Engineer: The target is a bacterial endonuclease, possibly a single domain of it: MNKYYVYIMASLSGTLYTGVTDDLERRVFEHQSKLIPGFSSKYNTTRLVYYEETGDVKEAINREKQIKS

The starting nanobody, numbered sequentially like the target, is: QVQLQESGGGLVQAGGSLRLSCAASGRGVSTAPLGWFRQAPGKEREFVATVSWTGSTTVYADFVKGRFTLSRDNAKNMVYLQMNSLKPEDTAVYYCGAILGDGGGSPSGLTTYWGQGTQVTVSS

Here is the predicted structure of the unmutated complex.
């Protein structure tokens, strides 16, 4: 059974980043190590402040859009 | 329009407990991430906890260390923060927040909408 996550990272100053992933722990580590190109190194979005899980990648993508709408 | 109204703050001795409540209303809040942030005088606002719209997933800041419990009642559009084992360092204005789209003004297109805050003061 596959699991997908909609997650939100934050900087100390409150800048937010949202994404979808199938490996939340690895993606959080990549943000903290600033391995994700551009955004995390520019805005220091190293703190996980939210996630939710689903078994359907299309639902995860729809949830990301809904939160941003 | 998003509206958030906090209540339940007050003065309590170290080791004591308080329960904060937040009434959320407006477009998008029923499915939005909701949570609590806090701000002590002279410091930046910091993350405390968030909860998913189903109530199934909760994220806590590291400093919480099991002392706070966040819950959500979608039927009433309420969010509650139970704070136990309070320390003087927990003294702050506590804000209820909703994470929603901002219409494209920020780099991610997301921002946090805040209530007016409720003061929590923990005396030693």
């Amino acid at each position: 059974m596959n699991k997908y996550y909609v997650y939100i990272m934050a900087s100390l100053s409150g800048t937010l980043y949202t994404g979808v992933t199938d490996d939340l722990e690895r993606r959080v580590f990549e943000h903290q190590s600033k391995l994700i190109p551009g955004f995390s190194s520019k805005y220091n979005t190293t703190r996980l402040v939210y996630y939710e899980e689903t078994g359907d990648v299309k639902e995860a993508i729809n949830r990301e859009k809904q939160i941003k709408s | 329009q998003v509206q958030l109204q906090e209540s339940g703050g007050g003065l309590v001795q170290a080791g004591g407990s308080l329960r904060l409540s937040c009434a959320a209303s407006g477009r998008g809040v029923s499915t939005a991430p909701l949570g609590w942030f806090r701000q002590a005088p002279g410091k930046e606002r910091e993350f405390v906890a968030t909860v998913s719209w189903t109530g199934s997933t909760t994220v806590y800041a590291d400093f919480v260390k099991g002392r706070f419990t966040l819950s959500r009642d979608n039927a009433k559009n309420m969010v509650y923060l139970q704070m136990n084992s309070l320390k003087p360092e927990d003294t702050a204005v506590y804000y209820c927040g909703a994470i929603l789209g901002d219409g494209g003004g920020s780099p991610s297109g997301l921002t946090t909408y805040w209530g007016q805050g409720t003061q929590v003061t923990v005396s030693s």

Analyst: All structures and binding changes here are computed, and none is confirmed by measurement.

Engineer: Is the S52F variant expected to keep, gain or lose binding to the target?

Analyst: It is likely to lose a great deal. The binder's S52, in CDR2, rests against target Y50, and with phenylalanine no reliable complex emerges. A ring may need more room than this site offers.

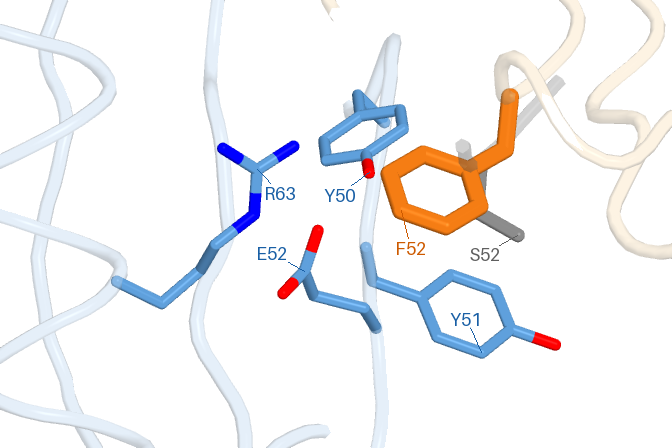
S52F near target Y50, Y51, E52 and R63, with the old side chain gray, the new one orange and target residues blue. Only one of the repeated predictions is pictured each time, with dashes for its possible hydrogen bonds; the text goes by what most predictions agree on, which may be fewer bonds.

Engineer: Before I put P33E on the order sheet, does it hurt binding?

Analyst: Yes, predicted binding suffers badly. P33, in CDR1, lies against target Y50 and I67, while the glutamate variant has no dependable placement. Burying a charge against those largely nonpolar side chains is probably costly.

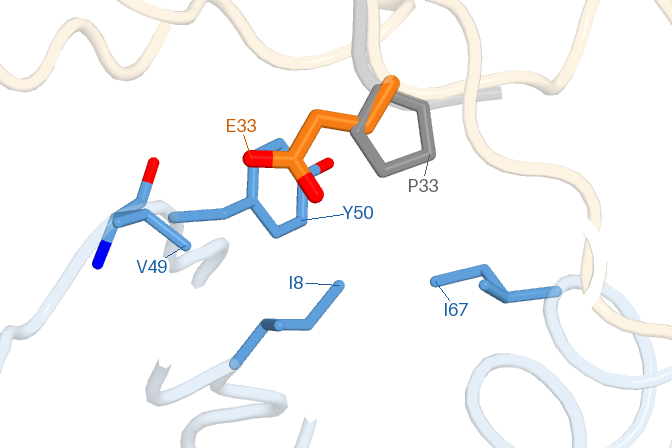
P33E, overlaid on the earlier pose, near target I8, V49, Y50 and I67.

Engineer: Would ordering T57W give me a better binder than I have now?

Analyst: Yes, a better one by prediction, and it becomes the current lead. In CDR2, threonine reaches only target Y51, whereas tryptophan spreads along the strand over Y51, E52 and E53. The broad ring plausibly buries more surface. Binder R27 also gains a hydrogen bond to the backbone of target S69.

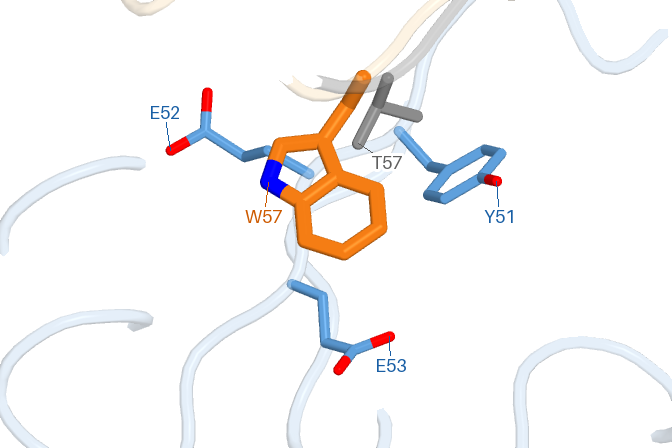
T57W beside target Y51, E52 and E53.

Engineer: In which direction does V59I/I99V/T112D shift affinity?

Analyst: Sharply downward, the prediction says, with no trustworthy complex. In the current lead, V59 in CDR2 covers target V49, Y50 and Y51; in CDR3, I99 meets target I8 and T112 grazes target L16. Shortening I99 or putting a charge near leucine could hurt, but the substitutions cannot be judged separately.

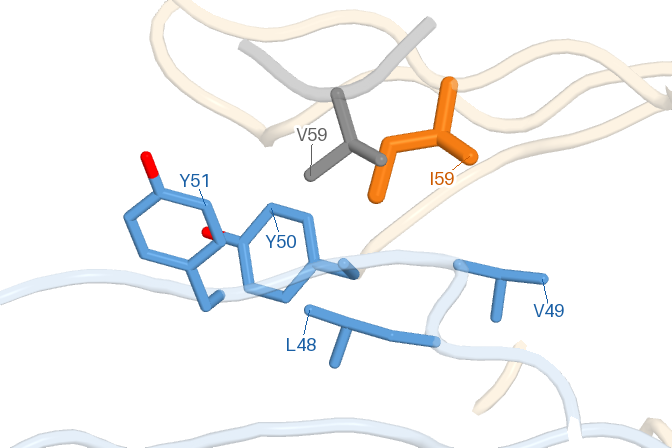
V59I beside target L48, V49, Y50 and Y51.

Engineer: Should I expect P33V to keep, gain or lose binding?

Analyst: It is likely to lose binding. Valine retains target Y50 but gives up I67, and binder R27 and T31 lose their hydrogen bonds to target S69, R63 and Q66. New framework contacts, from F37, E44 and R45 to target V49, L12 and R47 respectively, do not compensate. Proline may hold CDR1 in a shape that valine cannot.

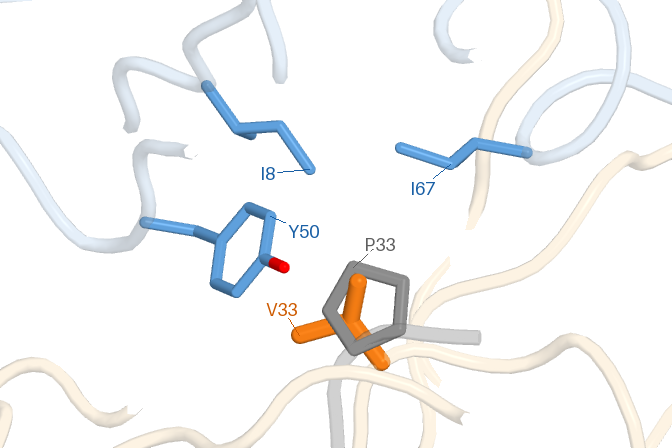
P33V near target I8, Y50 and I67.

Engineer: Does T31L/P107W/L110R hurt binding?

Analyst: Yes, severely in the prediction, which finds no convincing arrangement. T31 in CDR1 normally hydrogen-bonds to target R63 and Q66. In CDR3, P107 sits against target F39 and Y43, and L110 against target L16, T18, I67 and K68. Added bulk or a buried arginine could be responsible, though neither is tested alone.

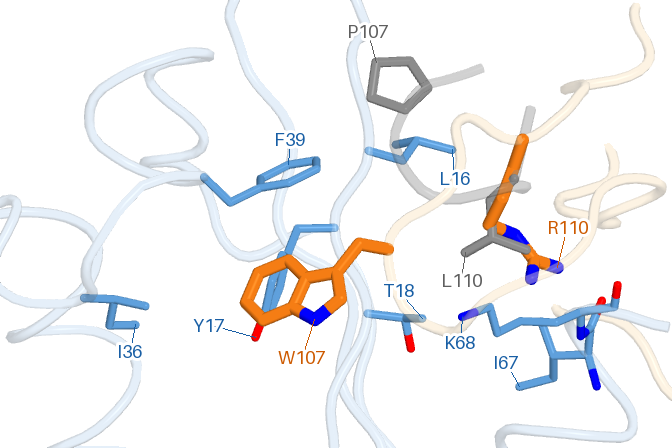
P107W and L110R, overlaid on the earlier pose, near target L16, T18, F39, I67 and K68.

Engineer: Would V59L give me a better binder?

Analyst: Yes, it is predicted to be better, and the current lead is now T57W/V59L. Leucine keeps valine's contacts with target V49, Y50 and Y51 and extends to L48, so its extra length seems to fill this hydrophobic patch more fully. Binder W57 also gains a hydrogen bond to the backbone of target E53.

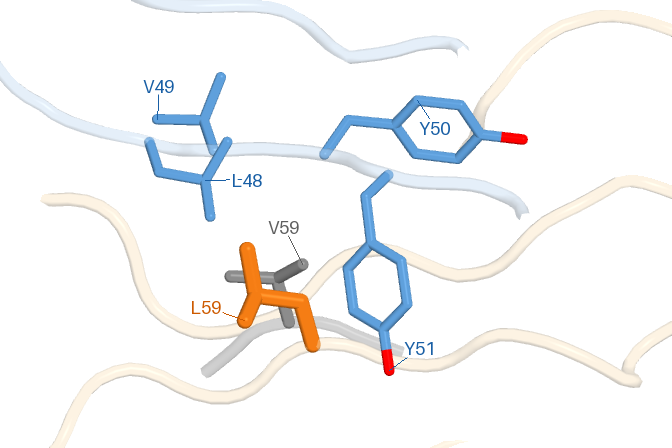
V59L beside target L48, V49, Y50 and Y51.

Engineer: Predict which way S52T/S108H/L110F shifts affinity.

Analyst: Downward; affinity likely drops steeply, and no credible binding mode remains. Every replacement adds bulk at an existing contact: S52 against target Y50, L110 against the patch around target L16, and S108, which hydrogen-bonds to that leucine's backbone and touches target F39. Crowding is plausible, but its source is unresolved.

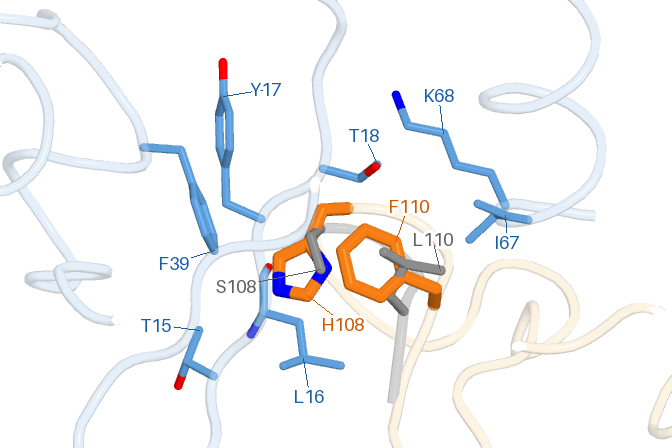
L110F and S108H near target L16, T18, F39, I67 and K68.

Engineer: Is L59Y/G101Y/S108L expected to keep, gain or lose binding?

Analyst: A heavy loss is expected, and the model cannot place the binder with confidence. G101, in CDR3, normally forms a backbone-to-backbone hydrogen bond with target I67, a close approach that tyrosine might obstruct. However, the design also enlarges L59 and removes the S108 hydroxyl, so the blame cannot be assigned.

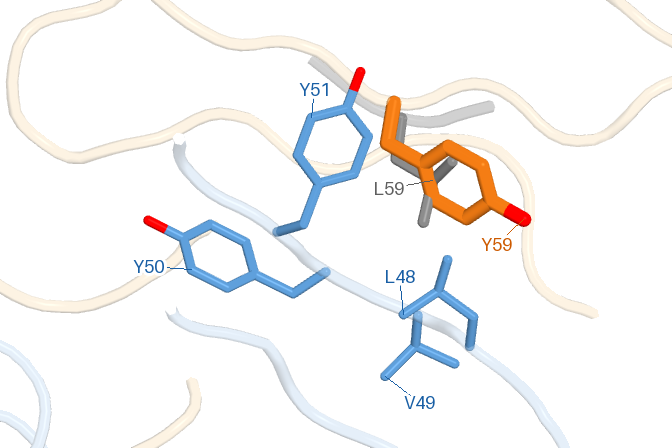
L59Y beside target L48, V49, Y50 and Y51.

Engineer: Before I order T31S/W57T/L59V, does it hurt binding?

Analyst: Yes, predicted binding suffers greatly. Threonine at 57 gives up target E52 and E53, and valine at 59 no longer reaches target L48. S31 keeps the backbone hydrogen bond to target R63 but loses the bond to Q66, while binder W53 gains contact with R63. Undoing both earlier gains probably matters, though serine's share is unknown.

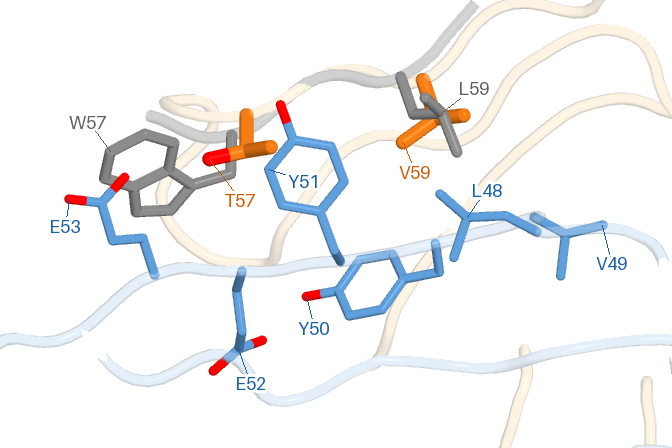
L59V and W57T along target L48 to E53.

Engineer: Would S52N give me a better binder than the current lead?

Analyst: No, a worse one is predicted. Asparagine still touches target Y50, but the hydrogen bonds from binder R27 to target S69 and binder T31 to target Q66 disappear. Even a modest enlargement here may nudge CDR1 out of position.

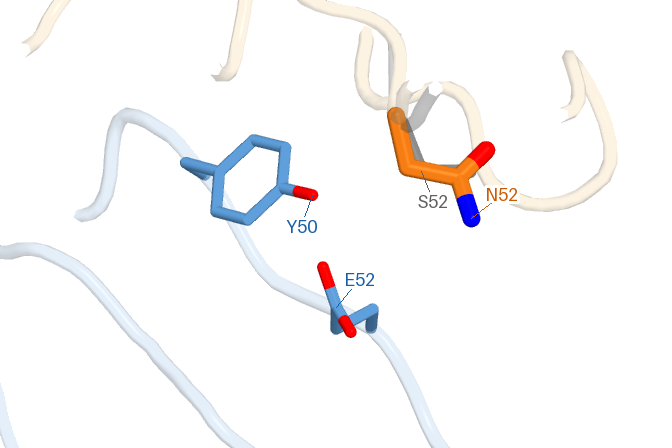
S52N beside target Y50 and E52.

Engineer: Which way does L59F move affinity?

Analyst: Downward; affinity likely drops. Phenylalanine keeps target L48, V49 and Y51 but loses Y50, and binder T31 loses its hydrogen bond to target Q66. Hydrophobicity alone seems insufficient, since the flat ring apparently fits less well than leucine.

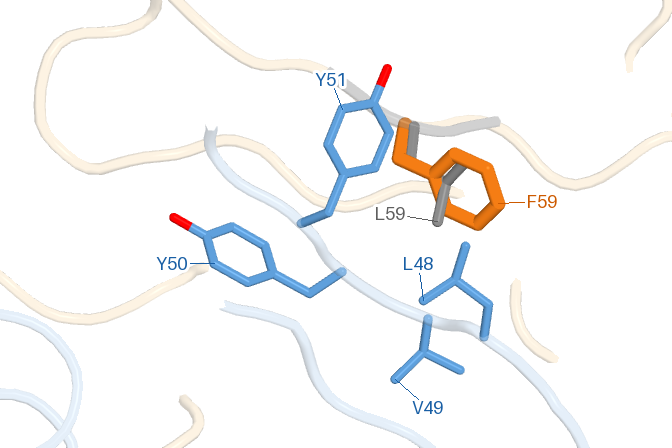
L59F beside target L48, V49, Y50 and Y51.

Engineer: Is S108G/L110I/T112I likely to keep, gain or lose binding?

Analyst: It is likely to gain, and all three substitutions join the current lead. G108 gives up serine's hydrogen bond to target L16 and only skims the surface. I110 keeps target L16 and K68 while trading T18 and I67 for I8. I112 settles against L16, which threonine only brushed, and binder P107 adds target T15. Better nonpolar packing may outweigh the lost bond, but the credit belongs to the set.

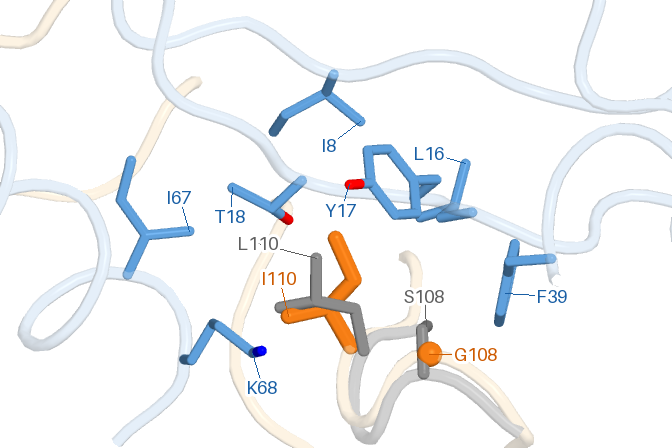
L110I and S108G near target I8, L16, T18, F39, I67 and K68.

Engineer: Does G101I hurt binding?

Analyst: Yes, the predicted damage is large, leaving no well-defined complex. Glycine lets the CDR3 backbone hydrogen-bond directly to that of target I67. A branched side chain could block this approach or disfavor the bend the loop needs.

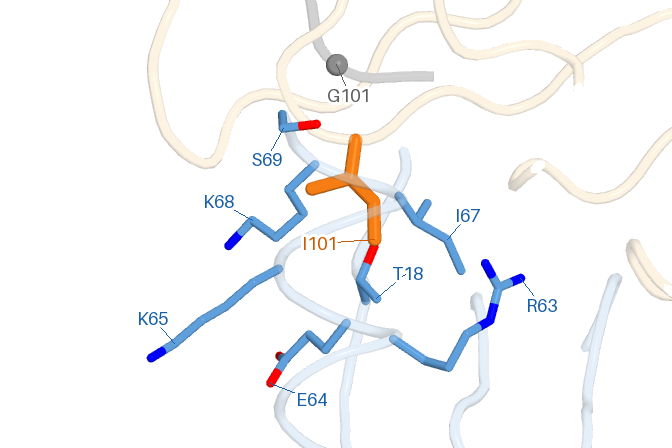
G101I, overlaid on the earlier pose, near target T18, R63, I67 and K68.

Engineer: Would ordering P33V/S52D/T58P get me a better binder?

Analyst: No, a much worse one by prediction, with no reliable docking. P33V is already unfavorable alone in an earlier design. Aspartate adds charge where S52 meets target Y50, and proline may distort CDR2 where T58 lightly touches target Y51. Their separate effects are unknown.

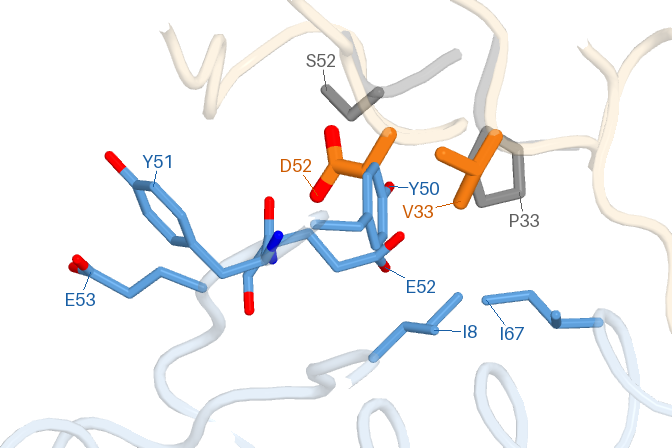
P33V and S52D, overlaid on the earlier pose, near target Y50, Y51, E52 and I67.

Engineer: Predict the direction in which T31Y shifts affinity.

Analyst: Neither direction; affinity is likely about unchanged, so the current lead keeps T31. Tyrosine preserves the backbone hydrogen bond to target R63 and still leans on Q66, though it no longer hydrogen-bonds to it. Binder W53 gains contact with R63. The Q66 bond therefore looks replaceable, and its loss may not explain the earlier declines.

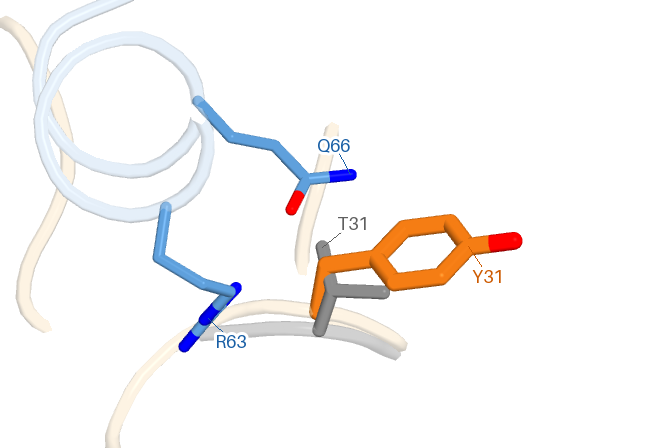
T31Y beside target R63 and Q66.

Engineer: Should I99R keep, gain or lose binding?

Analyst: It is likely to lose substantially. Isoleucine makes a hydrophobic contact with target I8, whereas the arginine variant finds no convincing fit. A long, charged side chain is probably hard to accommodate on this nonpolar surface.

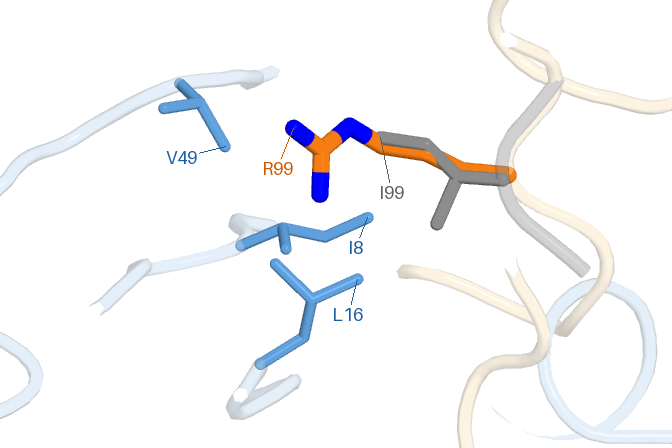
I99R, overlaid on the earlier pose, near target I8, L16 and V49.

Engineer: Before T50L goes on the order sheet, does it hurt binding?

Analyst: Yes, binding is expected to suffer badly, and the complex becomes uncertain. T50, in CDR2, nestles against target V49 and Y50 and hydrogen-bonds to the V49 backbone. Leucine is larger and lacks a hydroxyl, and either difference could explain the drop.

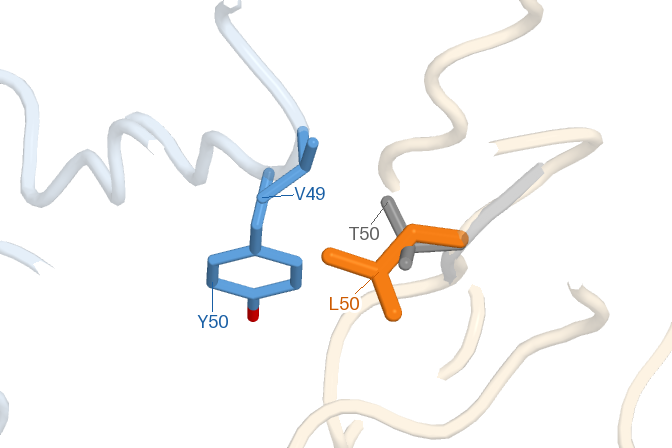
T50L, overlaid on the earlier pose, beside target V49 and Y50.

Engineer: Would G101L give me a better binder?

Analyst: No, a far worse one is predicted, again without a dependable complex in which to find the backbone bond to target I67. Leucine branches farther from the backbone than isoleucine yet fares similarly, suggesting that this position needs glycine's small size or flexibility.

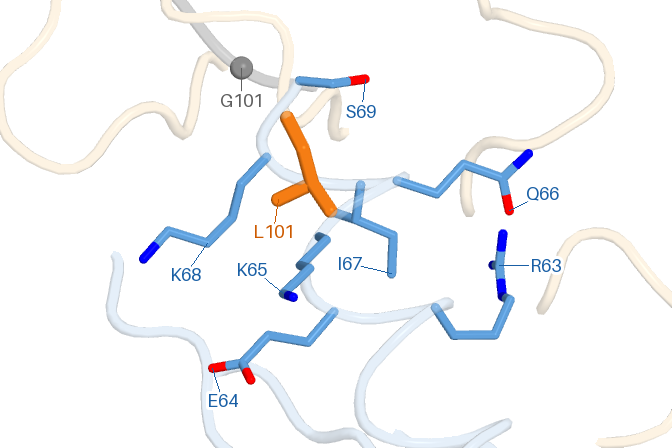
G101L, overlaid on the earlier pose, near target R63, Q66, I67 and K68.

Engineer: Which design comes out best overall?

Analyst: The one carrying T57W/V59L/S108G/L110I/T112I. It has a confidently modelled interface and is predicted to be far better than the start: QVQLQESGGGLVQAGGSLRLSCAASGRGVSTAPLGWFRQAPGKEREFVATVSWTGSWTLYADFVKGRFTLSRDNAKNMVYLQMNSLKPEDTAVYYCGAILGDGGGSPGGITIYWGQGTQVTVSS

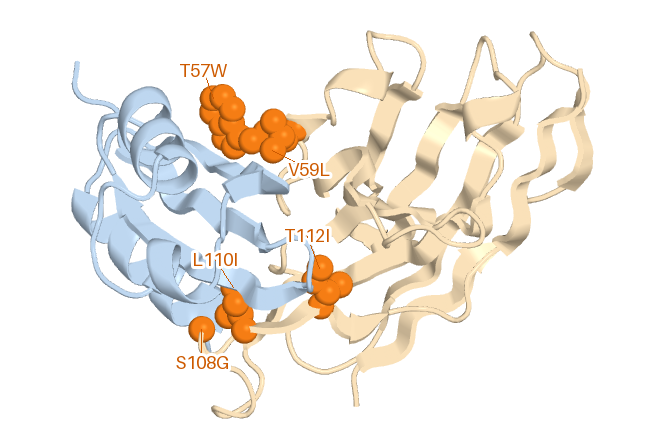
The final complex, with the target pale blue, the binder pale orange and side chains that differ from the start as orange spheres.

Engineer: What does this target want from a binder?

Analyst: The predictions favor close coverage of the target strand from L48 to E53. That means a broad tryptophan at binder position 57, leucine in preference to valine or phenylalanine at 59, a small serine at 52, and threonine at 50 to bond with the target's V49 backbone. Framework F47 also rests on V49.

In CDR3, they favor aliphatic side chains against target I8 and L16, supplied by I99 and by I110 and I112, the latter pair supported only together with G108. P107 covers target T15, F39 and Y43, and glycine at 101 allows backbone pairing with target I67. In CDR1, proline is preferred at 33, while 31 accepts threonine or tyrosine, both keeping the backbone bond to target R63.

The predictions argue against charge at binder positions 33 and 99, and against larger side chains at 50, 52 and 101. Added bulk appears to pay only where it extends the contact without displacing what already fits.